Engineer: The target is indolepyruvate ferredoxin oxidoreductase from Spirochaetales, possibly a single domain of it.

Target sequence: MSVNILICGIGGQGTVLAAKLLDQAALLCGLTVHSAETIGMAQRGGSVVSHVRIGENCWSPLITLGQADMIISFEMTEAVRNIQYLKRGGTIVVNKKVTLSSVCAGKENSADENSLLEFLNKNCGSVCVVDSEKICCELGTSKVVNTILLGAAASRGINGISIEKIKEALRTTVKPALVDINIKALEKGFGGKI

Starting minibinder sequence: NSIDEFIKEIKNLIMELYIPLIMFLEVILNLIHKRIEEVKKEDPGNKKLIKFLEDLLKKVAKLIRKTIREANKFQKKNPDIDVKLVVHDMPDQ

In silico complex, binder last:
């Protein structure tokens, strides 16, 4: 059994911490995990892509094109940029956020949220759009976007990893004072609907 | 200034080459692995072919590990580059 999850975003958005939590959850399940991140690929400064590969028959830590079961994206343009990694019929969990960086300077201003969502819906088996800003406002903190997105990913099904294992990973990975708020964020993401 | 930026850009492009190379080698390895499973199912008595393919699979796996090691060496020699690969769990030996 193998599961390939690609997590992408811009630096500082929580991509690496989300990958670390999945790595820990997989280890708590007694599963083999391999992970790596690439930074700054395709001349997009600040781009961070984490590859999480869980299970057997993995010969490198990098997910090859078309092999991701799920993409978790902190930002909509990064979801589109990395779509070639997704399996046919795969799932994208994407934060409702568009960051137009200086890399897009000099290009046409057509990369709006609706256009990106149309592209994702046409090219993916399932698209889960998460309004993490709304949930953060409800919880009174902006530092749980990674956990909200993991909750949404778990609700769509991460084979071999339950939401309870992600909660266990939170208890062993984050500071004790931050555990309760992160569990609430995870549950909000899990219970969120399209 | 512009010379330093040019050299850094070239270093970033060199670093970028390692990543698709690693992915390509795994694509080759997956094809070999799939072929081994097909032969074992369709012609299990063909032990010479199975052995040859298993040996080839091992050689490609070794190339993947070597390529990752070379990327790490390049990053260590060039700490100022923007493009990076960080591997958290690579099998030793």
């Amino acid at each position: 059994m193998s599961v390939n999850i690609l997590i992408c975003g811009i630096g500082g958005q929580g991509t690496v911490l989300a990958a670390k939590l999945l790595d820990q959850a997989a280890l708590l399940c007694g599963l083999t995990v391999h992970s790596a991140e690439t930074i700054g690929m395709a001349q997009r400064g600040g781009s961070v892509v984490s590859h999480v590969r869980i299970g057997e028959n993995c010969w490198s830590p990098l997910i090859t094109l078309g092999q991701a079961d799920m993409i978790i994206s902190f930002e909509m343009t990064e979801a589109v940029r990395n779509i070639q990694y997704l399996k046919r019929g795969g799932t994208i969990v994407v934060n409702k956020k568009v960051t137009l960086s200086s890399v897009c300077a000099g290009k046409e201003n057509s990369a709006d949220e609706n256009s990106l969502l149309e592209f994702l819906n046409k090219n993916c088996g399932s698209v889960c759009v998460v309004d993490s800003e709304k949930i953060c406002c409800e919880l009174g903190t902006s530092k749980v976007v990674n956990t909200i997105l993991l909750g949404a990913a778990a609700s769509r099904g991460i084979n071999g990893i339950s939401i309870e294992k992600i909660k266990e990973a939170l208890r062993t990975t984050v500071k004790p004072a931050l555990v309760d708020i992160n569990i609430k964020a995870l549950e909000k993401g899990f219970g969120g609907k399209i | 200034n512009s010379i330093d930026e040019f050299i850094k850009e070239i270093k970033n492009l060199i670093m970028e080459l390692y990543i698709p190379l690693i992915m390509f080698l795994e694509v080759i390895l997956n094809l070999i692995h799939k072929r081994i499973e097909e032969v074992k199912k369709e012609d299990p008595g063909n032990k010479k072919l199975i052995k040859f393919l298993e040996d080839l699979l091992k050689k490609v796996a070794k190339l993947i590990r070597k390529t990752i090691r070379e990327a790490n060496k390049f990053q260590k020699k060039n700490p100022d580059i923007d493009v990076k690969l960080v591997v958290h769990d690579m099998p030793d030996q």

Analyst: Every structure and binding effect discussed here is inferred by computation, not measured.

Engineer: Is p.Glu26Phe, in the binder's first helix, likely to make it stickier toward the target?

Analyst: No, likely less sticky, so the starting design remains the template. Glutamate forms a salt bridge with target Arg53 and a hydrogen bond with Ser60. Phenylalanine lies against target Ser60, Pro61 and Leu62 but can make neither bond, and binder Ile22, Ile64 and Ile68 lose packing. Those losses probably outweigh the hydrogen bonds gained elsewhere.

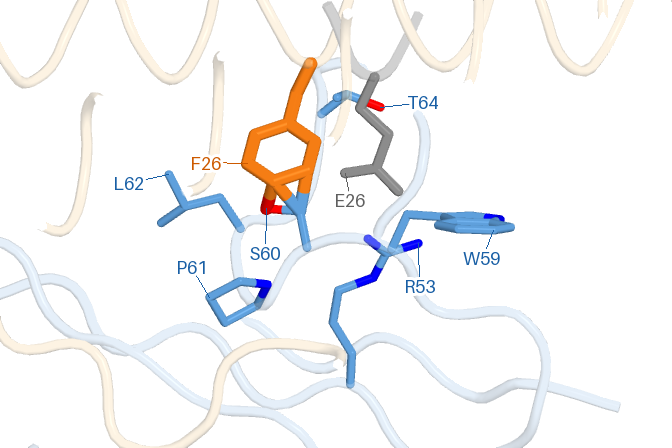
The p.Glu26Phe site, with the old side chain gray, the new one orange, and target residues including Arg53, Ser60 and Leu62 blue. Only one of the repeated predictions is pictured each time, with dashes for its possible hydrogen bonds; only those that persist from model to model count as bonds in the text.

Engineer: Say whether p.Asn30Gln, a turn further along, raises predicted binding.

Analyst: It does, and this candidate becomes the template. Asparagine only grazes target Trp59, whereas glutamine rests against it and hydrogen-bonds to the backbone of target Asn57. The extra methylene plausibly supplies the reach. Binder Glu26 also gains hydrogen bonds to the target backbone at Trp59 and Ser60.

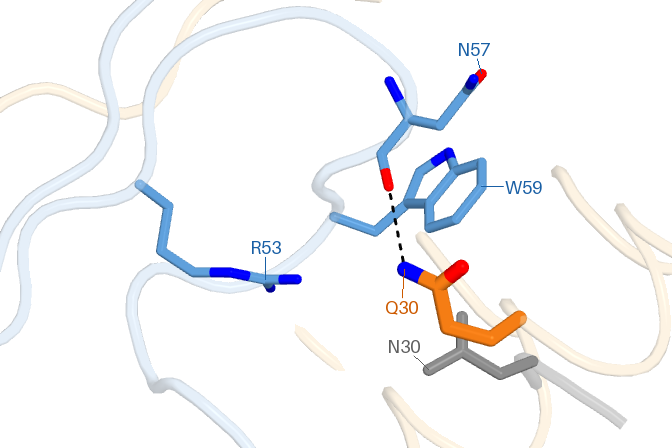
The p.Asn30Gln site with target Arg53, Asn57 and Trp59.

Engineer: Should I expect p.Asn1Asp, at the binder's amino terminus, to boost binding?

Analyst: No, expect no change. Neither residue makes lasting contact with the target, so the added charge has no evident partner. The template stays.

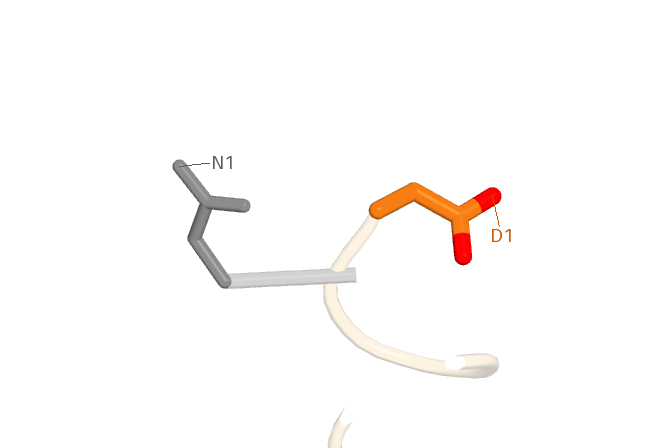
The p.Asn1Asp site, with the old binder overlaid on the new pose and no target residue near enough to draw.

Engineer: Is p.Val83His, in the loop before the binder's strand, likely to make it stickier?

Analyst: No, likely unchanged. Valine skims target Ile39, Gly40 and Met41. Histidine settles against the latter two and hydrogen-bonds to the Gly40 backbone, but binder Ile19 loses its packing against target Thr38, perhaps offsetting the gain. Valine stays.

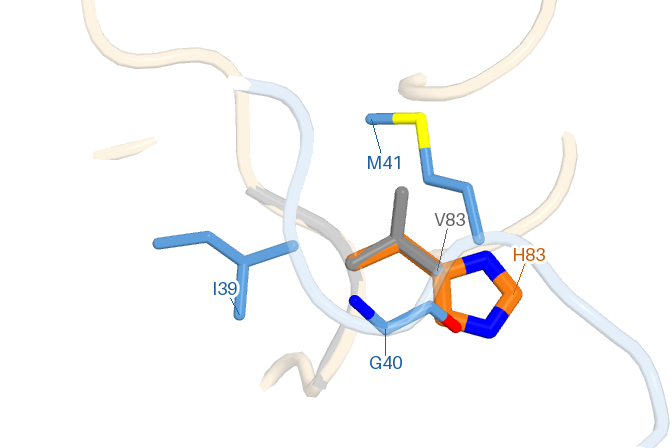
The p.Val83His site with target Ile39, Gly40 and Met41.

Engineer: Say whether p.Asp89His, in the binder's strand, raises binding.

Analyst: It does in the predictions, and the template takes it on. Aspartate has no stable contact. Histidine fits against target Asp23, Val33 and His34, and its backbone bonds to that of Ser35, extending the pairing between the strands. Removing a negative charge near target Asp23 may also help.

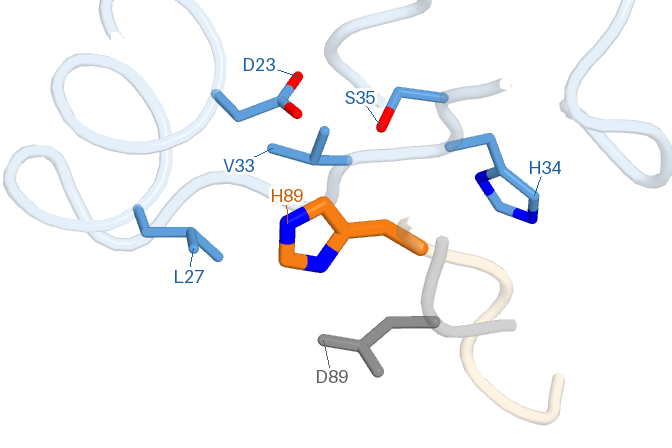
The p.Asp89His site with target Asp23, Val33, His34 and Ser35.

Engineer: Should I expect p.Glu16Met, in the binder's first helix, to boost binding?

Analyst: No, expect no change. Methionine keeps the packing against target Met41 but gives up glutamate's hydrogen bond to the Ala42 backbone. That bond may barely repay the cost of taking a carboxylate out of water. The template keeps glutamate.

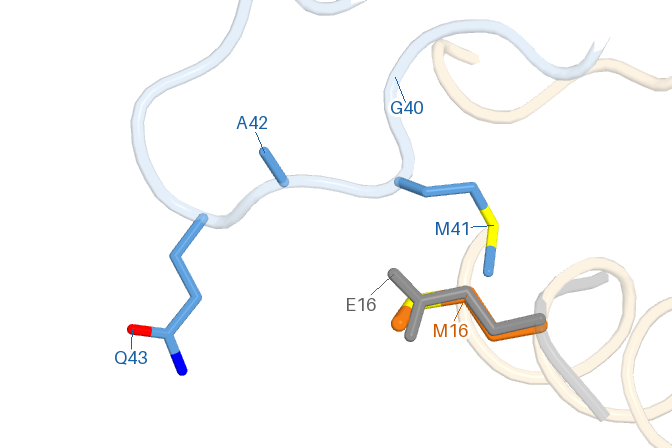
The p.Glu16Met site with target Gly40, Met41, Ala42 and Gln43.

Engineer: Are p.Pro20Glu and p.Leu29Ala, together in that helix, likely to make the binder stickier?

Analyst: Yes, likely stickier, and both enter the template. The contacts don't explain it. Glutamate only brushes target Met41 where proline had no steady partner, alanine sits against target Trp59 as leucine did, and binder Gln30 loses its bond to target Asn57. Replacing proline, which lacks a backbone amide hydrogen, could steady the helix, but neither substitution appears alone, so neither can take the credit.

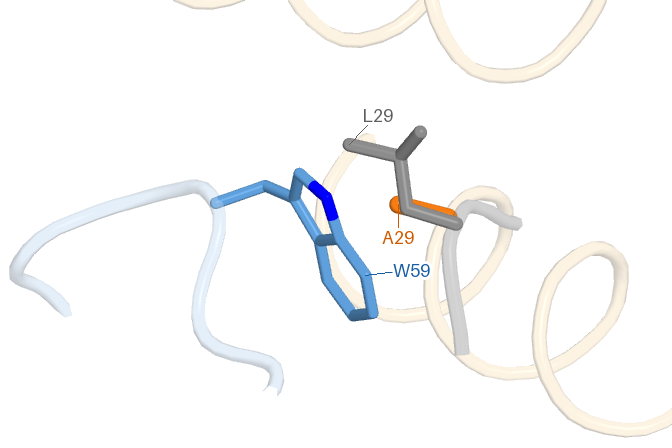
The p.Leu29Ala site with target Trp59.

Engineer: Say whether p.Lys84Arg with p.Val86Thr, both in the binder's strand, raises binding.

Analyst: It doesn't; predicted binding is flat, and neither is kept. Arginine loses lysine's packing against target Ile39, while threonine lies against target Glu37 as valine did. Both positions retain their backbone hydrogen bonds to those residues, which may matter more than the side chains.

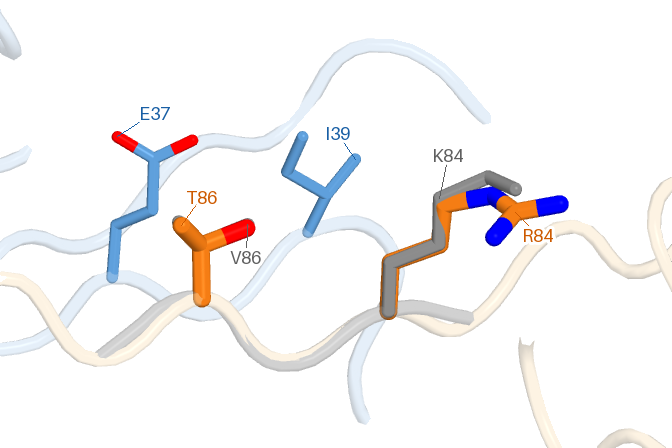
The p.Lys84Arg and p.Val86Thr sites with target Glu37 and Ile39.

Engineer: Should I expect a boost from p.Asp82Gln, in the loop leading into that strand?

Analyst: No, expect no change. Both residues make only glancing contact with target Ile39 and Gly40, so the charge seems unimportant here. The template stands.

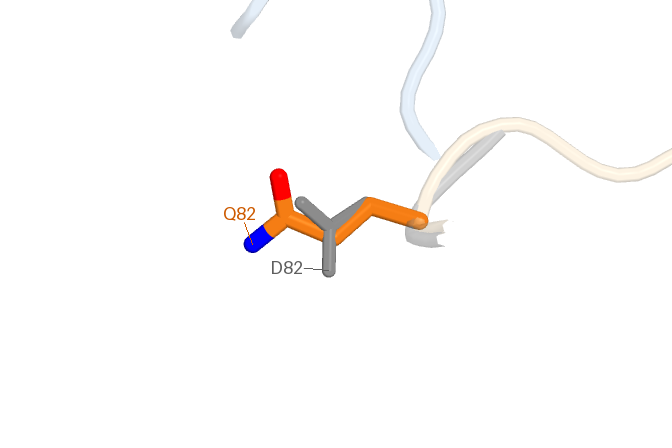
The p.Asp82Gln site, with no target residue near enough to draw.

Engineer: Is p.Glu16Phe, in the first helix, likely to make the binder stickier?

Analyst: No, likely unchanged. Like methionine, phenylalanine leans on target Met41 and forfeits the bond to Ala42. The ring finds no additional partner, and glutamate stays.

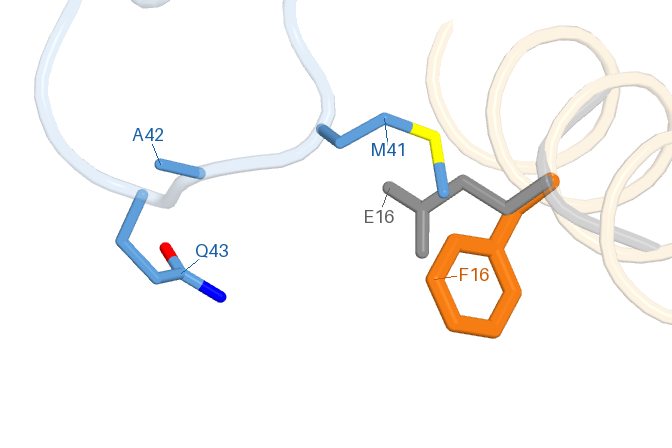
The p.Glu16Phe site with target Met41, Ala42 and Gln43.

Engineer: Say whether p.Val27His, in the same helix, raises binding.

Analyst: It doesn't; modelled binding is flat. Valine nestles against target Thr64, which histidine hardly meets, while binder Leu85 picks up contact with target Leu62. It looks like an even trade, and valine remains.

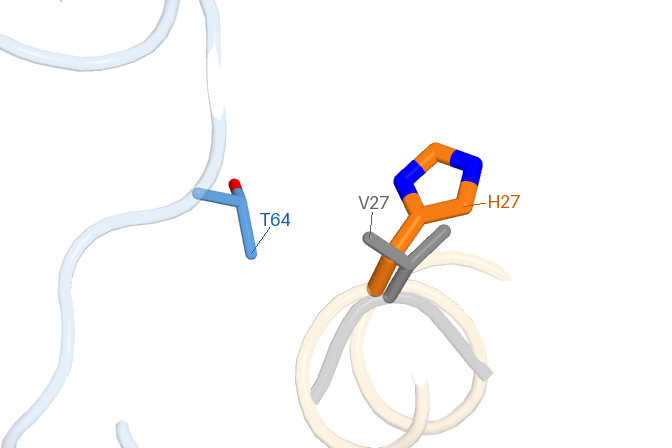
The p.Val27His site with target Thr64.

Engineer: Should I expect p.His88Arg, in the binder's strand, to boost binding?

Analyst: No, expect no change. Histidine hydrogen-bonds to target Glu37. Arginine forms salt bridges with target Asp23 and Glu37 and preserves the backbone pairing with Ser35. Immobilizing and desolvating a long, charged side chain may cancel that benefit. Histidine stays.

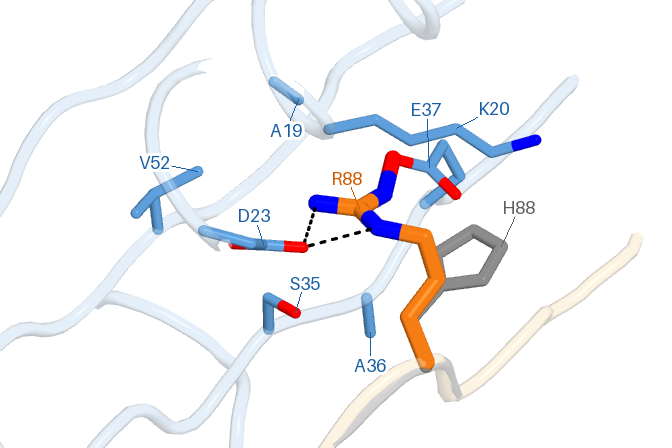
The p.His88Arg site with target Lys20, Asp23, Ser35 and Glu37.

Engineer: Are p.Glu16Ile and p.Ile19Val, together in the first helix, likely to make the binder stickier?

Analyst: No, likely unchanged, and neither is kept. Isoleucine retains glutamate's contact with target Met41 but loses the Ala42 bond. Valine still reaches target Thr38 and Met41, so the packing seems largely preserved.

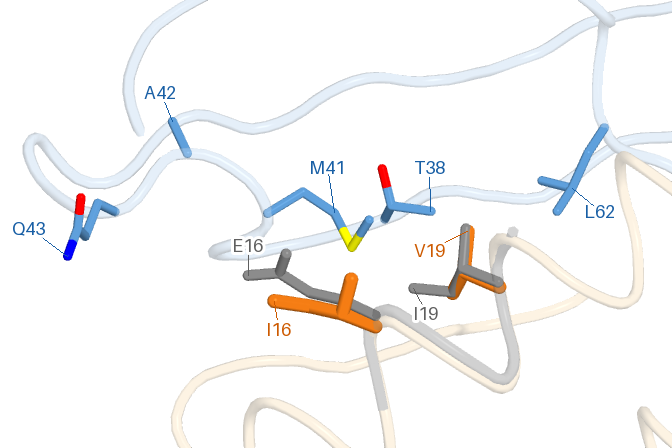
The p.Glu16Ile and p.Ile19Val sites with target Thr38, Met41 and Ala42.

Engineer: Say whether p.Met23Leu, also in that helix, raises binding.

Analyst: It doesn't; computed binding is flat. Both hydrophobic side chains cover target Leu62, and leucine exchanges contact with Tyr85 for Thr64, apparently at equal value. The template keeps methionine.

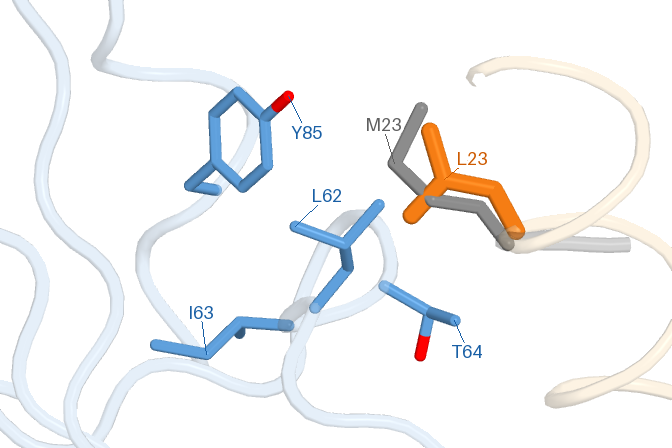
The p.Met23Leu site with target Leu62, Thr64 and Tyr85.

Engineer: Should I expect p.Met23Gln to boost binding?

Analyst: No, expect no change. Glutamine still meets target Leu62 and adds hydrogen bonds to Tyr85 and the Ile63 backbone, which may merely replace its bonds to water. Methionine remains.

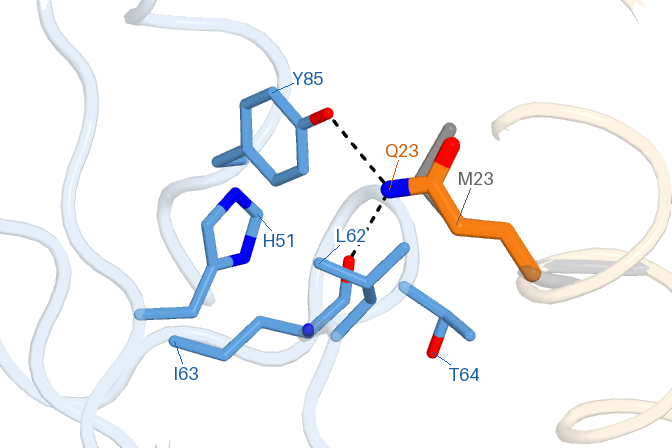
The p.Met23Gln site with target Leu62, Ile63 and Tyr85.

Engineer: Is p.His33Phe, further along that helix, likely to make the binder stickier?

Analyst: No, likely unchanged. Either ring rests against target Asn57 and Trp59, so histidine's hydrogen bond to Asn57 appears dispensable. The template stands.

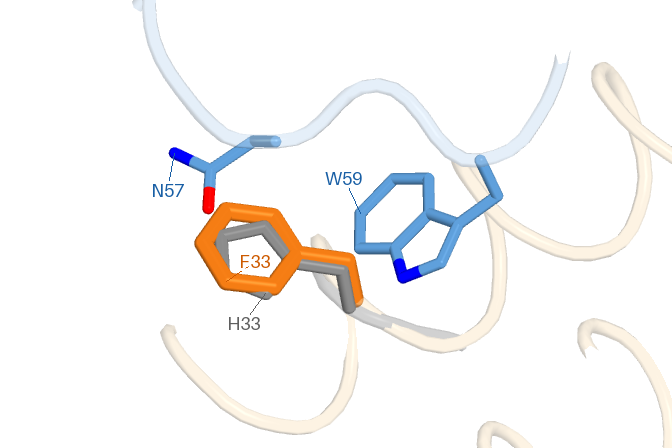
The p.His33Phe site with target Asn57 and Trp59.

Engineer: Which candidate is best overall?

Analyst: The one carrying p.Pro20Glu, p.Leu29Ala, p.Asn30Gln and p.Asp89His. It is predicted to bind far better than the start, with a confidently modelled interface.

Final sequence: NSIDEFIKEIKNLIMELYIELIMFLEVIAQLIHKRIEEVKKEDPGNKKLIKFLEDLLKKVAKLIRKTIREANKFQKKNPDIDVKLVVHHMPDQ

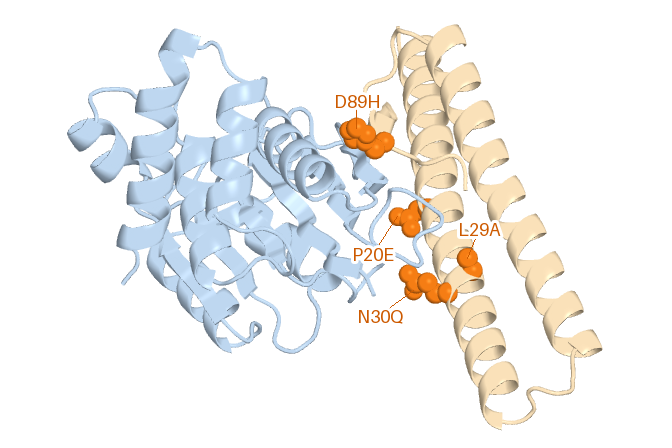
The final complex, with the target pale blue, the binder pale orange and the substituted side chains as orange spheres.

Engineer: What does this target want from a binder?

Analyst: The predictions favor a binder strand whose backbone, at positions 84, 86, 88 and 89, pairs with target Ile39, Glu37 and Ser35, with histidine rather than aspartate at 89, near target Asp23.

On the binder's first helix, they favor Glu26 opposite target Arg53, and Gln30 and a ring at 33 against target Trp59. Glu20 and Ala29 are supported only as a pair. Binder Ile19, Ile22 and Met23 supply hydrophobic packing around target Met41 and Leu62, while Ile64 and Ile68 cover target Trp59 through Pro61. Binder positions 16 and 23 accept both polar and nonpolar side chains that maintain packing.

The predictions argue against trading Glu26's salt bridge for an aromatic ring, and against counting on extra polar bonds alone, which bring no expected gain at binder positions 23, 83 or 88.